# Minibinder substitutions against a Colwelliaceae diphosphokinase

This site on the Colwelliaceae 2-amino-4-hydroxy-6-hydroxymethyldihydropteridine diphosphokinase posed a problem of mixed chemistry. Its loops and helices put greasy side chains beside amides, carboxylates and exposed backbone, so a binder had to cover hydrocarbon without stranding polar groups. All structures and binding effects here were computed, and none was measured.

Target sequence: MAKVYISIGSNIDKEQQIIASVKALQTEFDNVELSSVYECEPVGFKGDNFYNLVAGVTTDKTPAEVGDFLKSLEKAHGRIDFSKKFSARKMDLDILLYDDLVLTTPVQIPRDEITENAYVLQPLAELAGQLVHPTIQLSYNELWLNYNKTKQFINKIPFNWPEA

Starting binder (90 residues): EKLLLIKVRKMKNYPGIPLIDRETNKIYVVQIKRKDDKTLEVEFRDGKTIAFVEEVNKDNEKDLETLKEKLKKILKEEFVKEVMEIIKEQ

Predicted complex (target, then binder):
């Protein structure tokens, strides 16, 4: 069984998509843990704000199998037609970490956005702040403490999960 | 504030120095692997990309100066001094 962290994001129908993403993860994976939900401004374009969170899951799937499942889930829940490189995302699911592995193929792990983007780092540090990045060898708490927070606007928000 | 923040850490497998550029949130790692009693392999990583690797004999002033000059191309002088002191102590 491996411990996997997954980034979840959406800026179209975002409450519905966050709920749908989490339900799909809870059905497919074991021991699903969730960070708080964060609201952040889009980076590099104008558009609606994103909701972002991180999930921690346990699985016997390989990195490739997890990646394939997430990609299939994204496709099922609404790529905008044309698969354009537009920035709007209905459901955006990415593997961040798979145990302490360092991979470039079939998926890139650890994911670069962990240290680049507050909307990944902050929820990851909330959920797994004591864990150490496999190549940088700082904890996610230490990375967040030292992150220049003037670079990206992000706020923790209340979120109403169904079936509480 | 435009400071390159150096965090000196003992790495899991062998000594290393993570360096955080707080202006850009870019992270560098200077990783140190002992080859023998006097010889170190120094790897400078820019994120996941290796910028350079130098083999350094700690007793060889030429090796130390070569490493210092490569560090100066990337790091501020005061941080180069700190990194060089740590490497010499290995």
């Amino acid at each position: 069984m491996a411990k996997v962290y997954i980034s979840i994001g959406s800026n179209i129908d975002k409450e519905q998509q966050i709920i749908a993403s989490v339900k799909a993860l809870q059905t497919e994976f074991d021991n699903v843990e969730l960070s708080s939900v964060y609201e952040c401004e889009p980076v590099g374009f104008k558009g609606d704000n994103f909701y972002n969170l991180v999930a921690g899951v346990t699985t016997d799937k390989t990195p490739a199998e997890v990646g394939d499942f997430l990609k299939s889930l994204e496709k099922a829940h609404g790529r905008i037609d044309f698969s354009k490189k537009f920035s709007a995302r209905k459901m955006d699911l990415d593997i961040l970490l798979y145990d302490d592995l360092v991979l470039t193929t079939p998926v890139q792990i650890p994911r670069d956005e962990i240290t680049e983007n507050a909307y990944v780092l902050q929820p990851l540090a909330e959920l797994a702040g004591q864990l150490v990045h496999p190549t940088i060898q700082l904890s996610y708490n230490e990375l967040w403490l030292n992150y220049n927070k003037t670079k990206q606007f992000i706020n923790k928000i209340p979120f109403n999960w169904p079936e509480a | 504030e435009k400071l390159l923040l150096i965090k000196v850490r003992k790495m899991k497998n062998y000594p290393g120095i993570p360096l955080i550029d707080r202006e850009t949130n870019k992270i560098y790692v200077v990783q140190i692997k002992r080859k023998d009693d006097k010889t170190l392999e120094v790897e400078f990583r820019d994120g996941k990309t290796i910028a350079f690797v130098e083999e350094v004999n700690k007793d060889n002033e030429k090796d130390l100066e070569t490493l210092k000059e490569k560090l100066k191309k990337i790091l501020k002088e005061e941080f180069v001094k700190e990194v060089m002191e740590i490497i010499k102590e290995q």

The binder's strands lay across target I136 and L138, with salt bridges from binder R9 to target E142 and from binder K48 to target D112. Each variant was made from the running best, initially this design. Below, substituted positions belong to the binder, and the residues they touch belong to the target.

## 1. Positions 5, 9, 20 and 23

The substitutions were L to S at position 5, R to Q at 9, I to L at 20 and E to G at 23. L5 had touched N146, R9 had paired with E142, I20 had covered L138 and N146, and E23 had grazed N148 and K151.

In silico, affinity declined relative to the running best. No reliable pose emerged, though neutral glutamine's inability to form a salt bridge may have contributed.

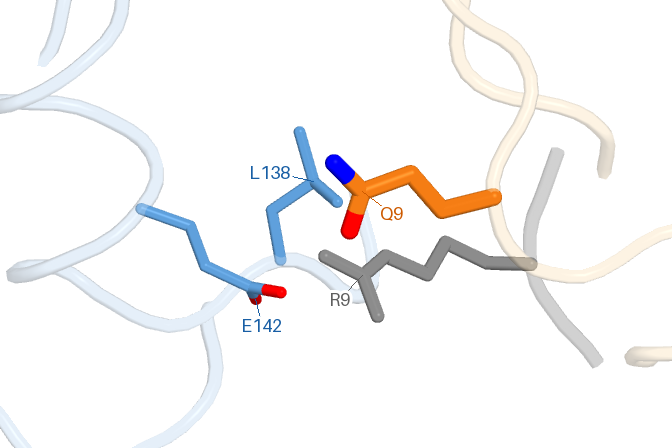
R to Q at position 9 near target L138 and E142, with the old side chain gray, the new one orange and target residues blue. The close-ups each come from a single predicted structure, whose polar contacts are dashed; the text follows the consensus of the predictions, so the two can differ.

## 2. Positions 5, 7, 20 and 23

This variant had L to F at position 5, K to R at 7, I to M at 20 and E to H at 23. L5, I20 and, faintly, K7 had met N146; I20 also reached L138, and E23 skimmed N148 and K151.

Bearing these substitutions, the binder was predicted to bind less strongly. Its placement was uncertain, leaving no contacts to explain the decline.

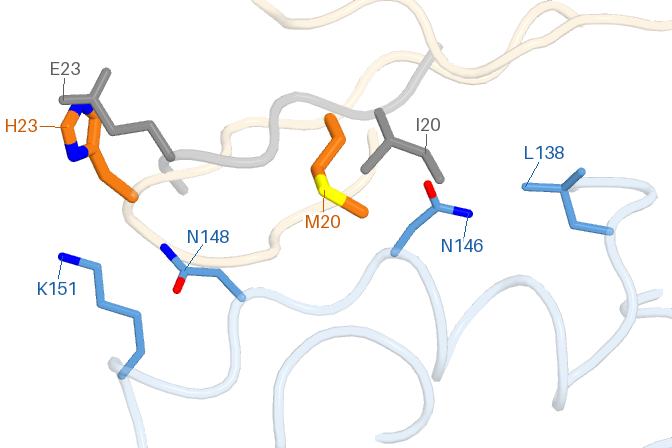
I to M at position 20 and E to H at 23, with target L138, N146, N148 and K151.

## 3. Positions 9, 18, 24 and 29

The changes were R to P at position 9, P to D at 18, T to I at 24 and V to A at 29. R9 had paired with E142, P18 had rested on L138 and V29 on I136, while T24 lacked a lasting partner.

After these changes, predicted affinity was far lower, with no dependable pose. Proline may have disturbed the first strand, and aspartate brought charge to a hydrophobic contact.

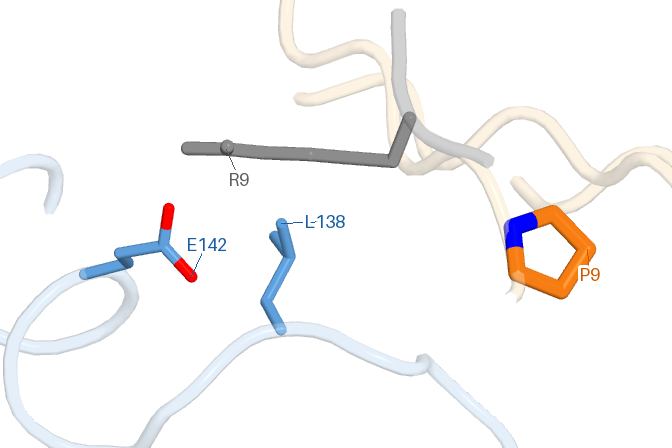
R to P at position 9, overlaid on the earlier pose, with target L138 and E142.

## 4. Positions 7, 9, 27 and 48

This variant combined K to S at position 7, R to M at 9, I to L at 27 and K to Y at 48. K7 had brushed N146, R9 had paired with E142, I27 had covered T115 and I136, and K48 had bonded to Q108 and D112.

For this set, the model expected binding to fall. The pose was unresolved, but removing the positive partners of both carboxylates was a plausible cost.

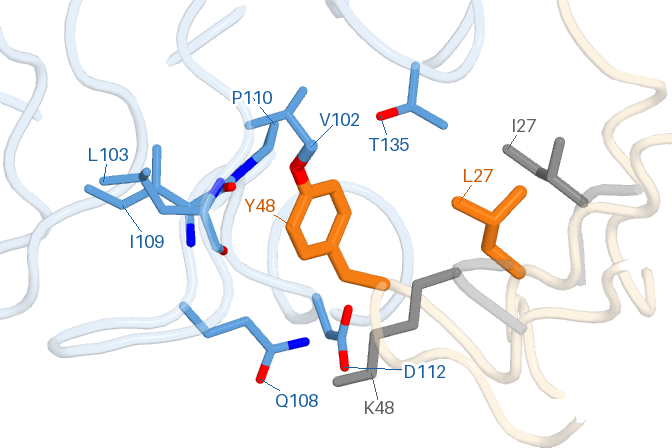
K to Y at position 48 and I to L at 27, with target residues including Q108, P110, D112 and T135.

## 5. Positions 7, 12, 24 and 45

The substitutions were K to T at position 7, K to Y at 12, T to Y at 24 and R to M at 45. K7 had grazed N146 and R45 had grazed T135; the others had no persistent contact.

Predicted affinity probably sank far below the running best. The binder could not be placed reliably, and such marginal contacts did not explain the drop.

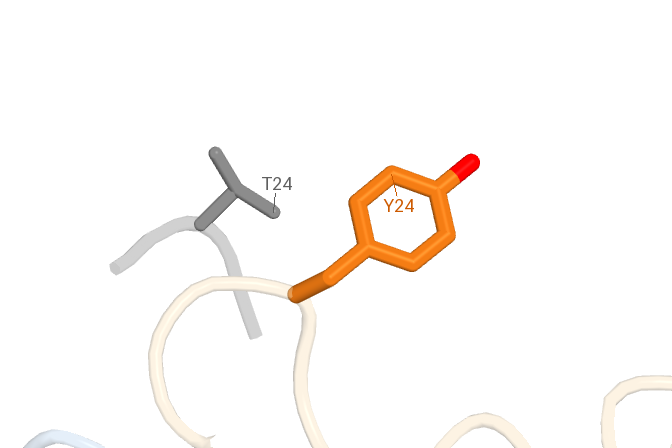
T to Y at position 24, overlaid on the earlier pose, with no target residue close enough to draw.

## 6. Positions 11, 20, 23 and 29

This variant had M to L at position 11, I to V at 20, E to A at 23 and V to F at 29. M11 had touched Q137, I20 had met L138 and N146, E23 had skimmed N148 and K151, and V29 had leaned on I136.

In silico, affinity fell relative to the running best. No trustworthy pose resulted, though phenylalanine may have crowded I136.

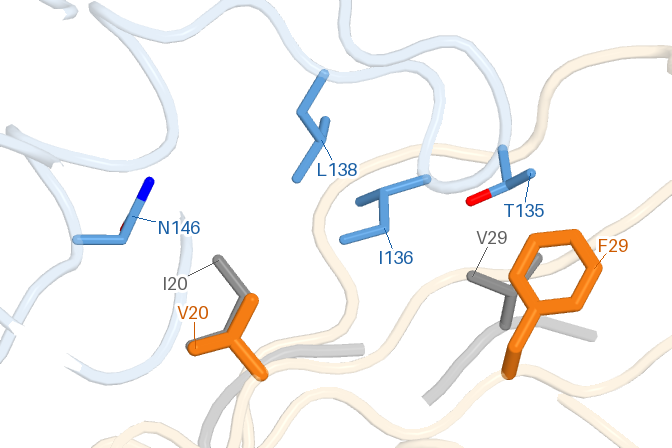
I to V at position 20 and V to F at 29, with target T135, I136, L138 and N146.

## 7. Positions 5, 20 and 23

The changes were L to V at position 5, I to K at 20 and E to W at 23. L5 and I20 had shared N146, I20 also touched L138, and E23 had brushed N148 and K151.

With these substitutions, the binder was expected to bind much less strongly. Its pose was uncertain; lysine's charge may have suited the greasy L138 poorly.

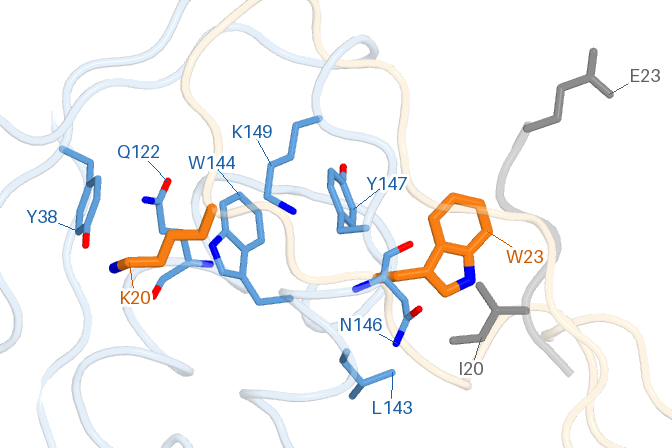
E to W at position 23 and I to K at 20, overlaid on the earlier pose, with target residues including L143, W144, N146 and Y147.

## 8. Positions 9, 18 and 22

This variant combined R to K at position 9, P to E at 18 and R to Y at 22. R9 had paired with E142, P18 had lain against L138, and the R22 backbone had bonded to N148.

Afterward, computed affinity was far lower, and no pose was convincing. Like aspartate earlier, glutamate at 18 may have been unwelcome beside L138, though neither was tested alone.

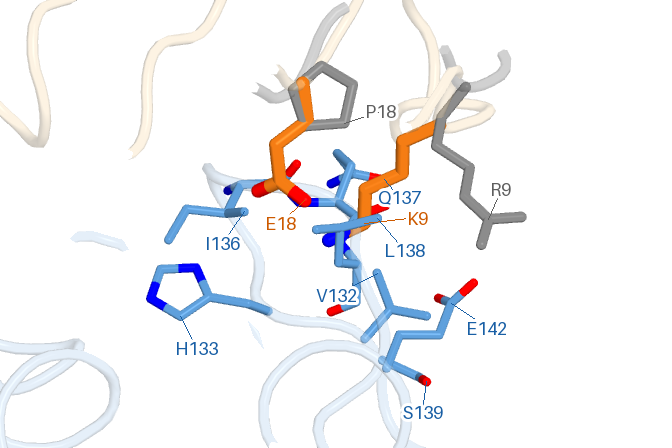
R to K at position 9 and P to E at 18, overlaid on the earlier pose, with target residues including I136, L138 and E142.

## 9. Positions 5, 12, 23 and 27

The substitutions were L to R at position 5, K to L at 12, E to D at 23 and I to T at 27. L5 had met N146, K12 had no regular partner, E23 had grazed N148 and K151, and I27 had covered T115 and I136.

The model expected binding to fall, and the starting design remained the running best. The pose was undetermined, but threonine may have been too polar against I136.

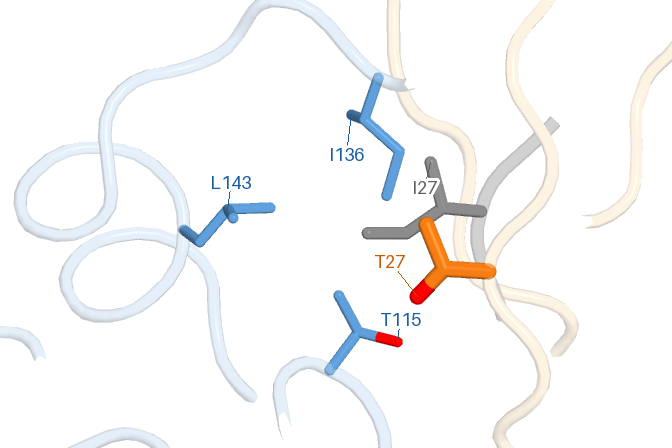
I to T at position 27, overlaid on the earlier pose, with target T115, I136 and L143.

## 10. Positions 16, 27, 48 and 49

This variant had G to A at position 16, I to V at 27, K to S at 48 and T to R at 49. I27 had covered T115 and I136, and K48 had bonded to Q108 and D112. G16 and T49 had made no lasting contact.

Predicted affinity probably rose far above the running best, and all four substitutions were carried forward. A16 reached Q137, and V27 kept both partners. S48 touched Q108 and hydrogen-bonded to D112 through its backbone and side chain, while R49 found no stable partner. Binder R45 settled on T135, and binder I20 left L138. Shorter side chains at 27 and 48 may have allowed closer seating, but no substitution was isolated.

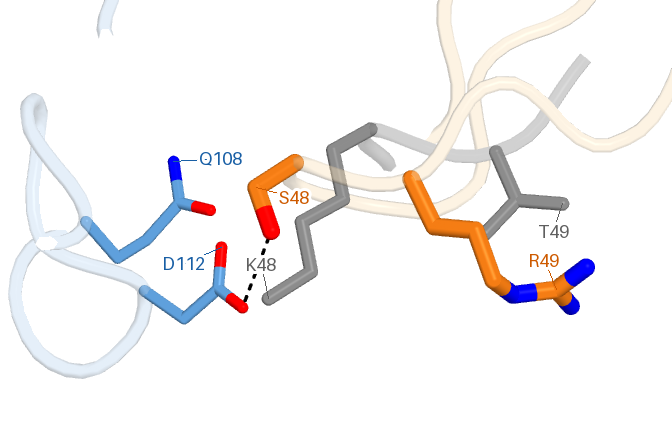
K to S at position 48 and T to R at 49, with target Q108 and D112.

## 11. Positions 22, 23, 27 and 45

The changes were R to W at position 22, E to D at 23, V to F at 27 and R to M at 45. R22 had hydrogen-bonded to N146 and N148, and the E23 backbone to K151. V27 had touched T115 and I136, and R45 had touched T135.

In silico, affinity declined sharply relative to the running best. The pose shifted: W22 lay against L138, L143 and N146, the D23 backbone bonded to N148, F27 kept only I136, and M45 lost T135. Binder R9 lost its bonds to Q137 and E142. The bulky rings may have displaced the binder from its polar anchors.

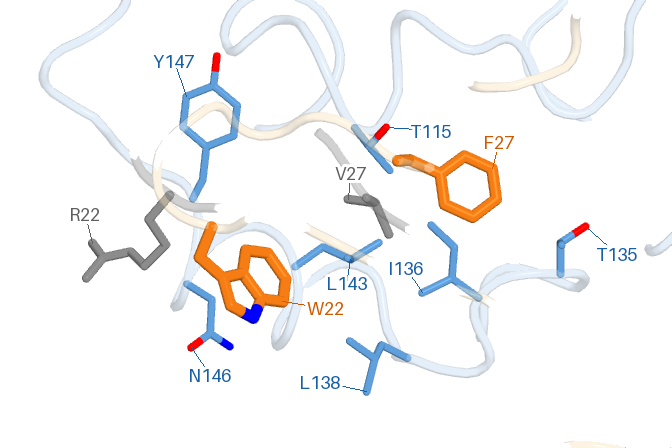
R to W at position 22 and V to F at 27, with target residues including I136, L138, L143 and N146.

## 12. Positions 6, 7, 27 and 48

This variant combined I to L at position 6, K to P at 7, V to F at 27 and S to D at 48. In the running best, I6 touched L138, K7 paired with E142, V27 met T115 and I136, and S48 engaged Q108 and D112.

Bearing these substitutions, the binder was predicted to bind far less strongly. No pose was dependable. Possible causes included proline in a strand, renewed crowding at 27, and repulsion between the new aspartate and target D112.

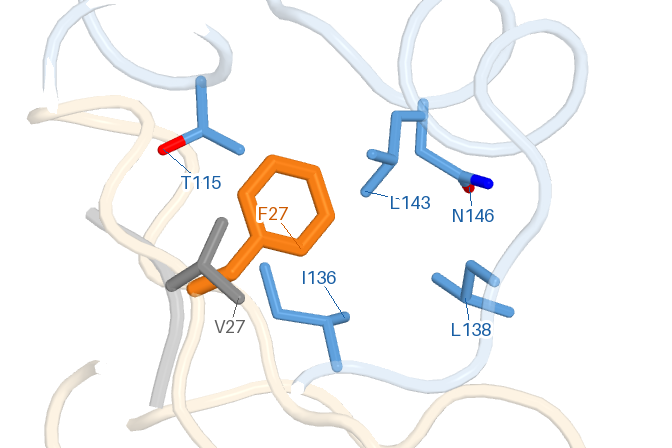
V to F at position 27, with target T115, I136, L138, L143 and N146.

## 13. Positions 13, 38, 55 and 82

The substitutions were N to G at position 13, K to G at 38, E to N at 55 and E to K at 82. None of the old residues had consistently touched the target.

After these changes, predicted affinity was about the same, and the running best was retained. The new residues also stayed clear of the target, which likely explained the tolerance, although binder A16 lost Q137.

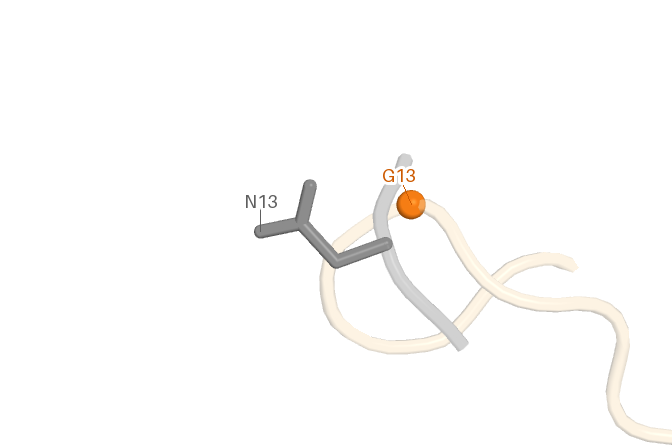
N to G at position 13, with no target residue close enough to draw.

## 14. Positions 5, 29 and 45

This variant had L to F at position 5, V to S at 29 and R to Y at 45. L5 by then lacked a regular partner, V29 rested on I136, and R45 on T135.

For this set, the model expected binding to rise, and it became the running best. F5 covered L138 and N146, and Y45 lay against T135. S29 still touched I136 and hydrogen-bonded to the backbone of T135 and I136, which valine's side chain cannot do. Elsewhere, binder P18 gained I136, I20 regained L138 and V27 reached L143, while S48 lost D112.

Satisfying exposed backbone while extending hydrophobic cover probably helped. F5 had also appeared in the unsuccessful variant 2, so any benefit from it depended on context.

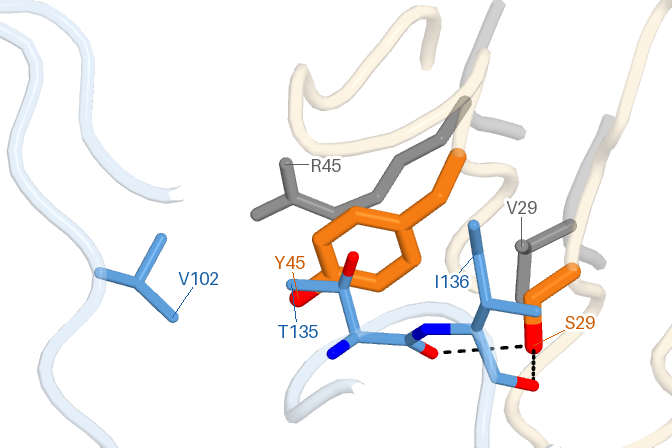
V to S at position 29 and R to Y at 45, with target V102, T135 and I136.

## 15. Positions 9, 25, 48 and 49

The changes were R to K at position 9, N to W at 25, S to Y at 48 and R to N at 49. R9 had bonded to E142 and the Q137 backbone, while N25 had touched Y147 and bonded to the N148 backbone. S48 now bonded to Q108 and the P110 backbone, and R49 to Q108 and D112.

Predicted affinity probably sank far below the running best, with no credible pose. Disturbing several polar anchors together may have been too costly, and lysine cannot reproduce arginine's spread of hydrogen bonds.

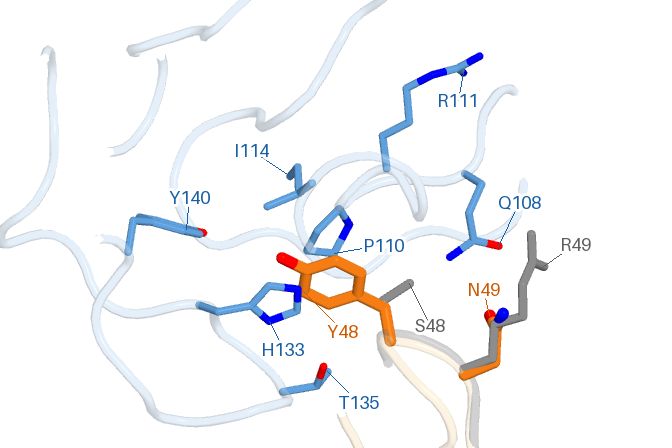
S to Y at position 48 and R to N at 49, overlaid on the earlier pose, with target residues including Q108, P110 and R111.

## 16. Positions 9, 16, 23 and 45

This variant combined R to Y at position 9, A to H at 16, E to R at 23 and Y to F at 45. R9 had held E142 and Q137, A16 had touched Q137, the E23 backbone had bonded to K151, and Y45 had covered T135.

In silico, affinity declined relative to the running best. Y9 touched L138 and hydrogen-bonded to E142, but without a salt bridge. R23 and F45 preserved the earlier contacts. H16 bonded to the backbone of T135 and I136, while binder S29 lost I136. Histidine may merely have competed with serine, leaving the lost charge pair uncompensated.

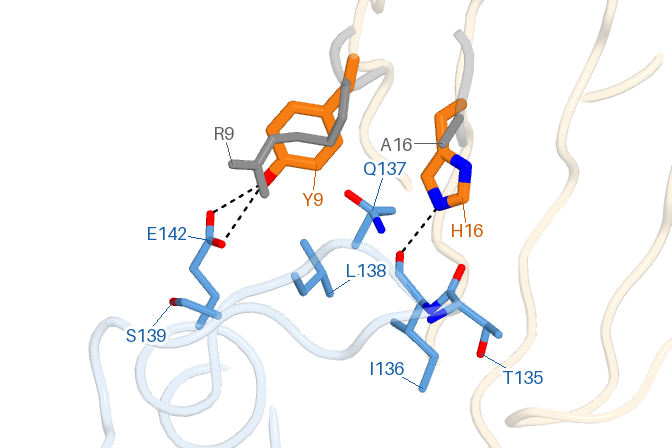
R to Y at position 9 and A to H at 16, with target residues including T135, I136, Q137 and E142.

## The resulting design

Variant 14, which included the substitutions of variant 10, was the overall best. It had a confidently modelled interface and was predicted to bind far better than the start.

Final sequence: EKLLFIKVRKMKNYPAIPLIDRETNKVYSVQIKRKDDKTLEVEFYDGSRIAFVEEVNKDNEKDLETLKEKLKKILKEEFVKEVMEIIKEQ

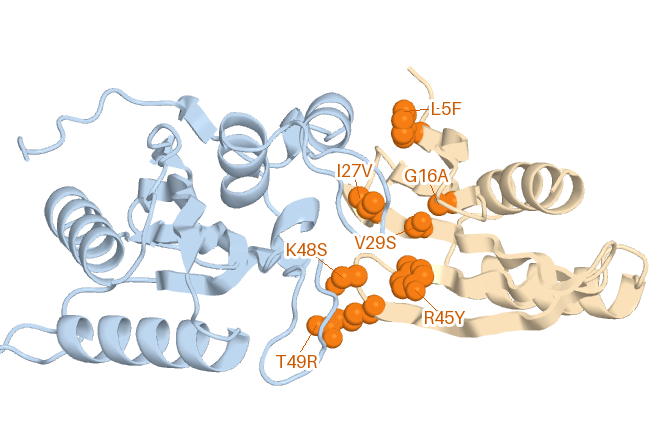
The final complex, with the target pale blue, the binder pale orange and side chains that differ from the start as orange spheres.

## What the predictions favored

Substitutions came in groups, so these preferences were inferences. Over target I136, L138 and L143, the predictions favored nonpolar cover from binder F5, P18, I20 and a compact V27. Along the target's T135 to Q137 loop, they favored a small hydrogen-bond donor at binder position 29, alanine at 16 and tyrosine at 45.

Polar anchors surrounded this center. Binder K7 and R9 paired with target E142, and every variant replacing R9 fared worse. Binder S48 and R49 engaged target Q108, P110 and D112, while binder R22 and N25 held the target's N146 to N148 stretch.

The predictions argued against charge at binder positions 18 and 20, proline in the first strand, an acid at 48, and new aromatic rings at 22, 25, 27, 29 or 48.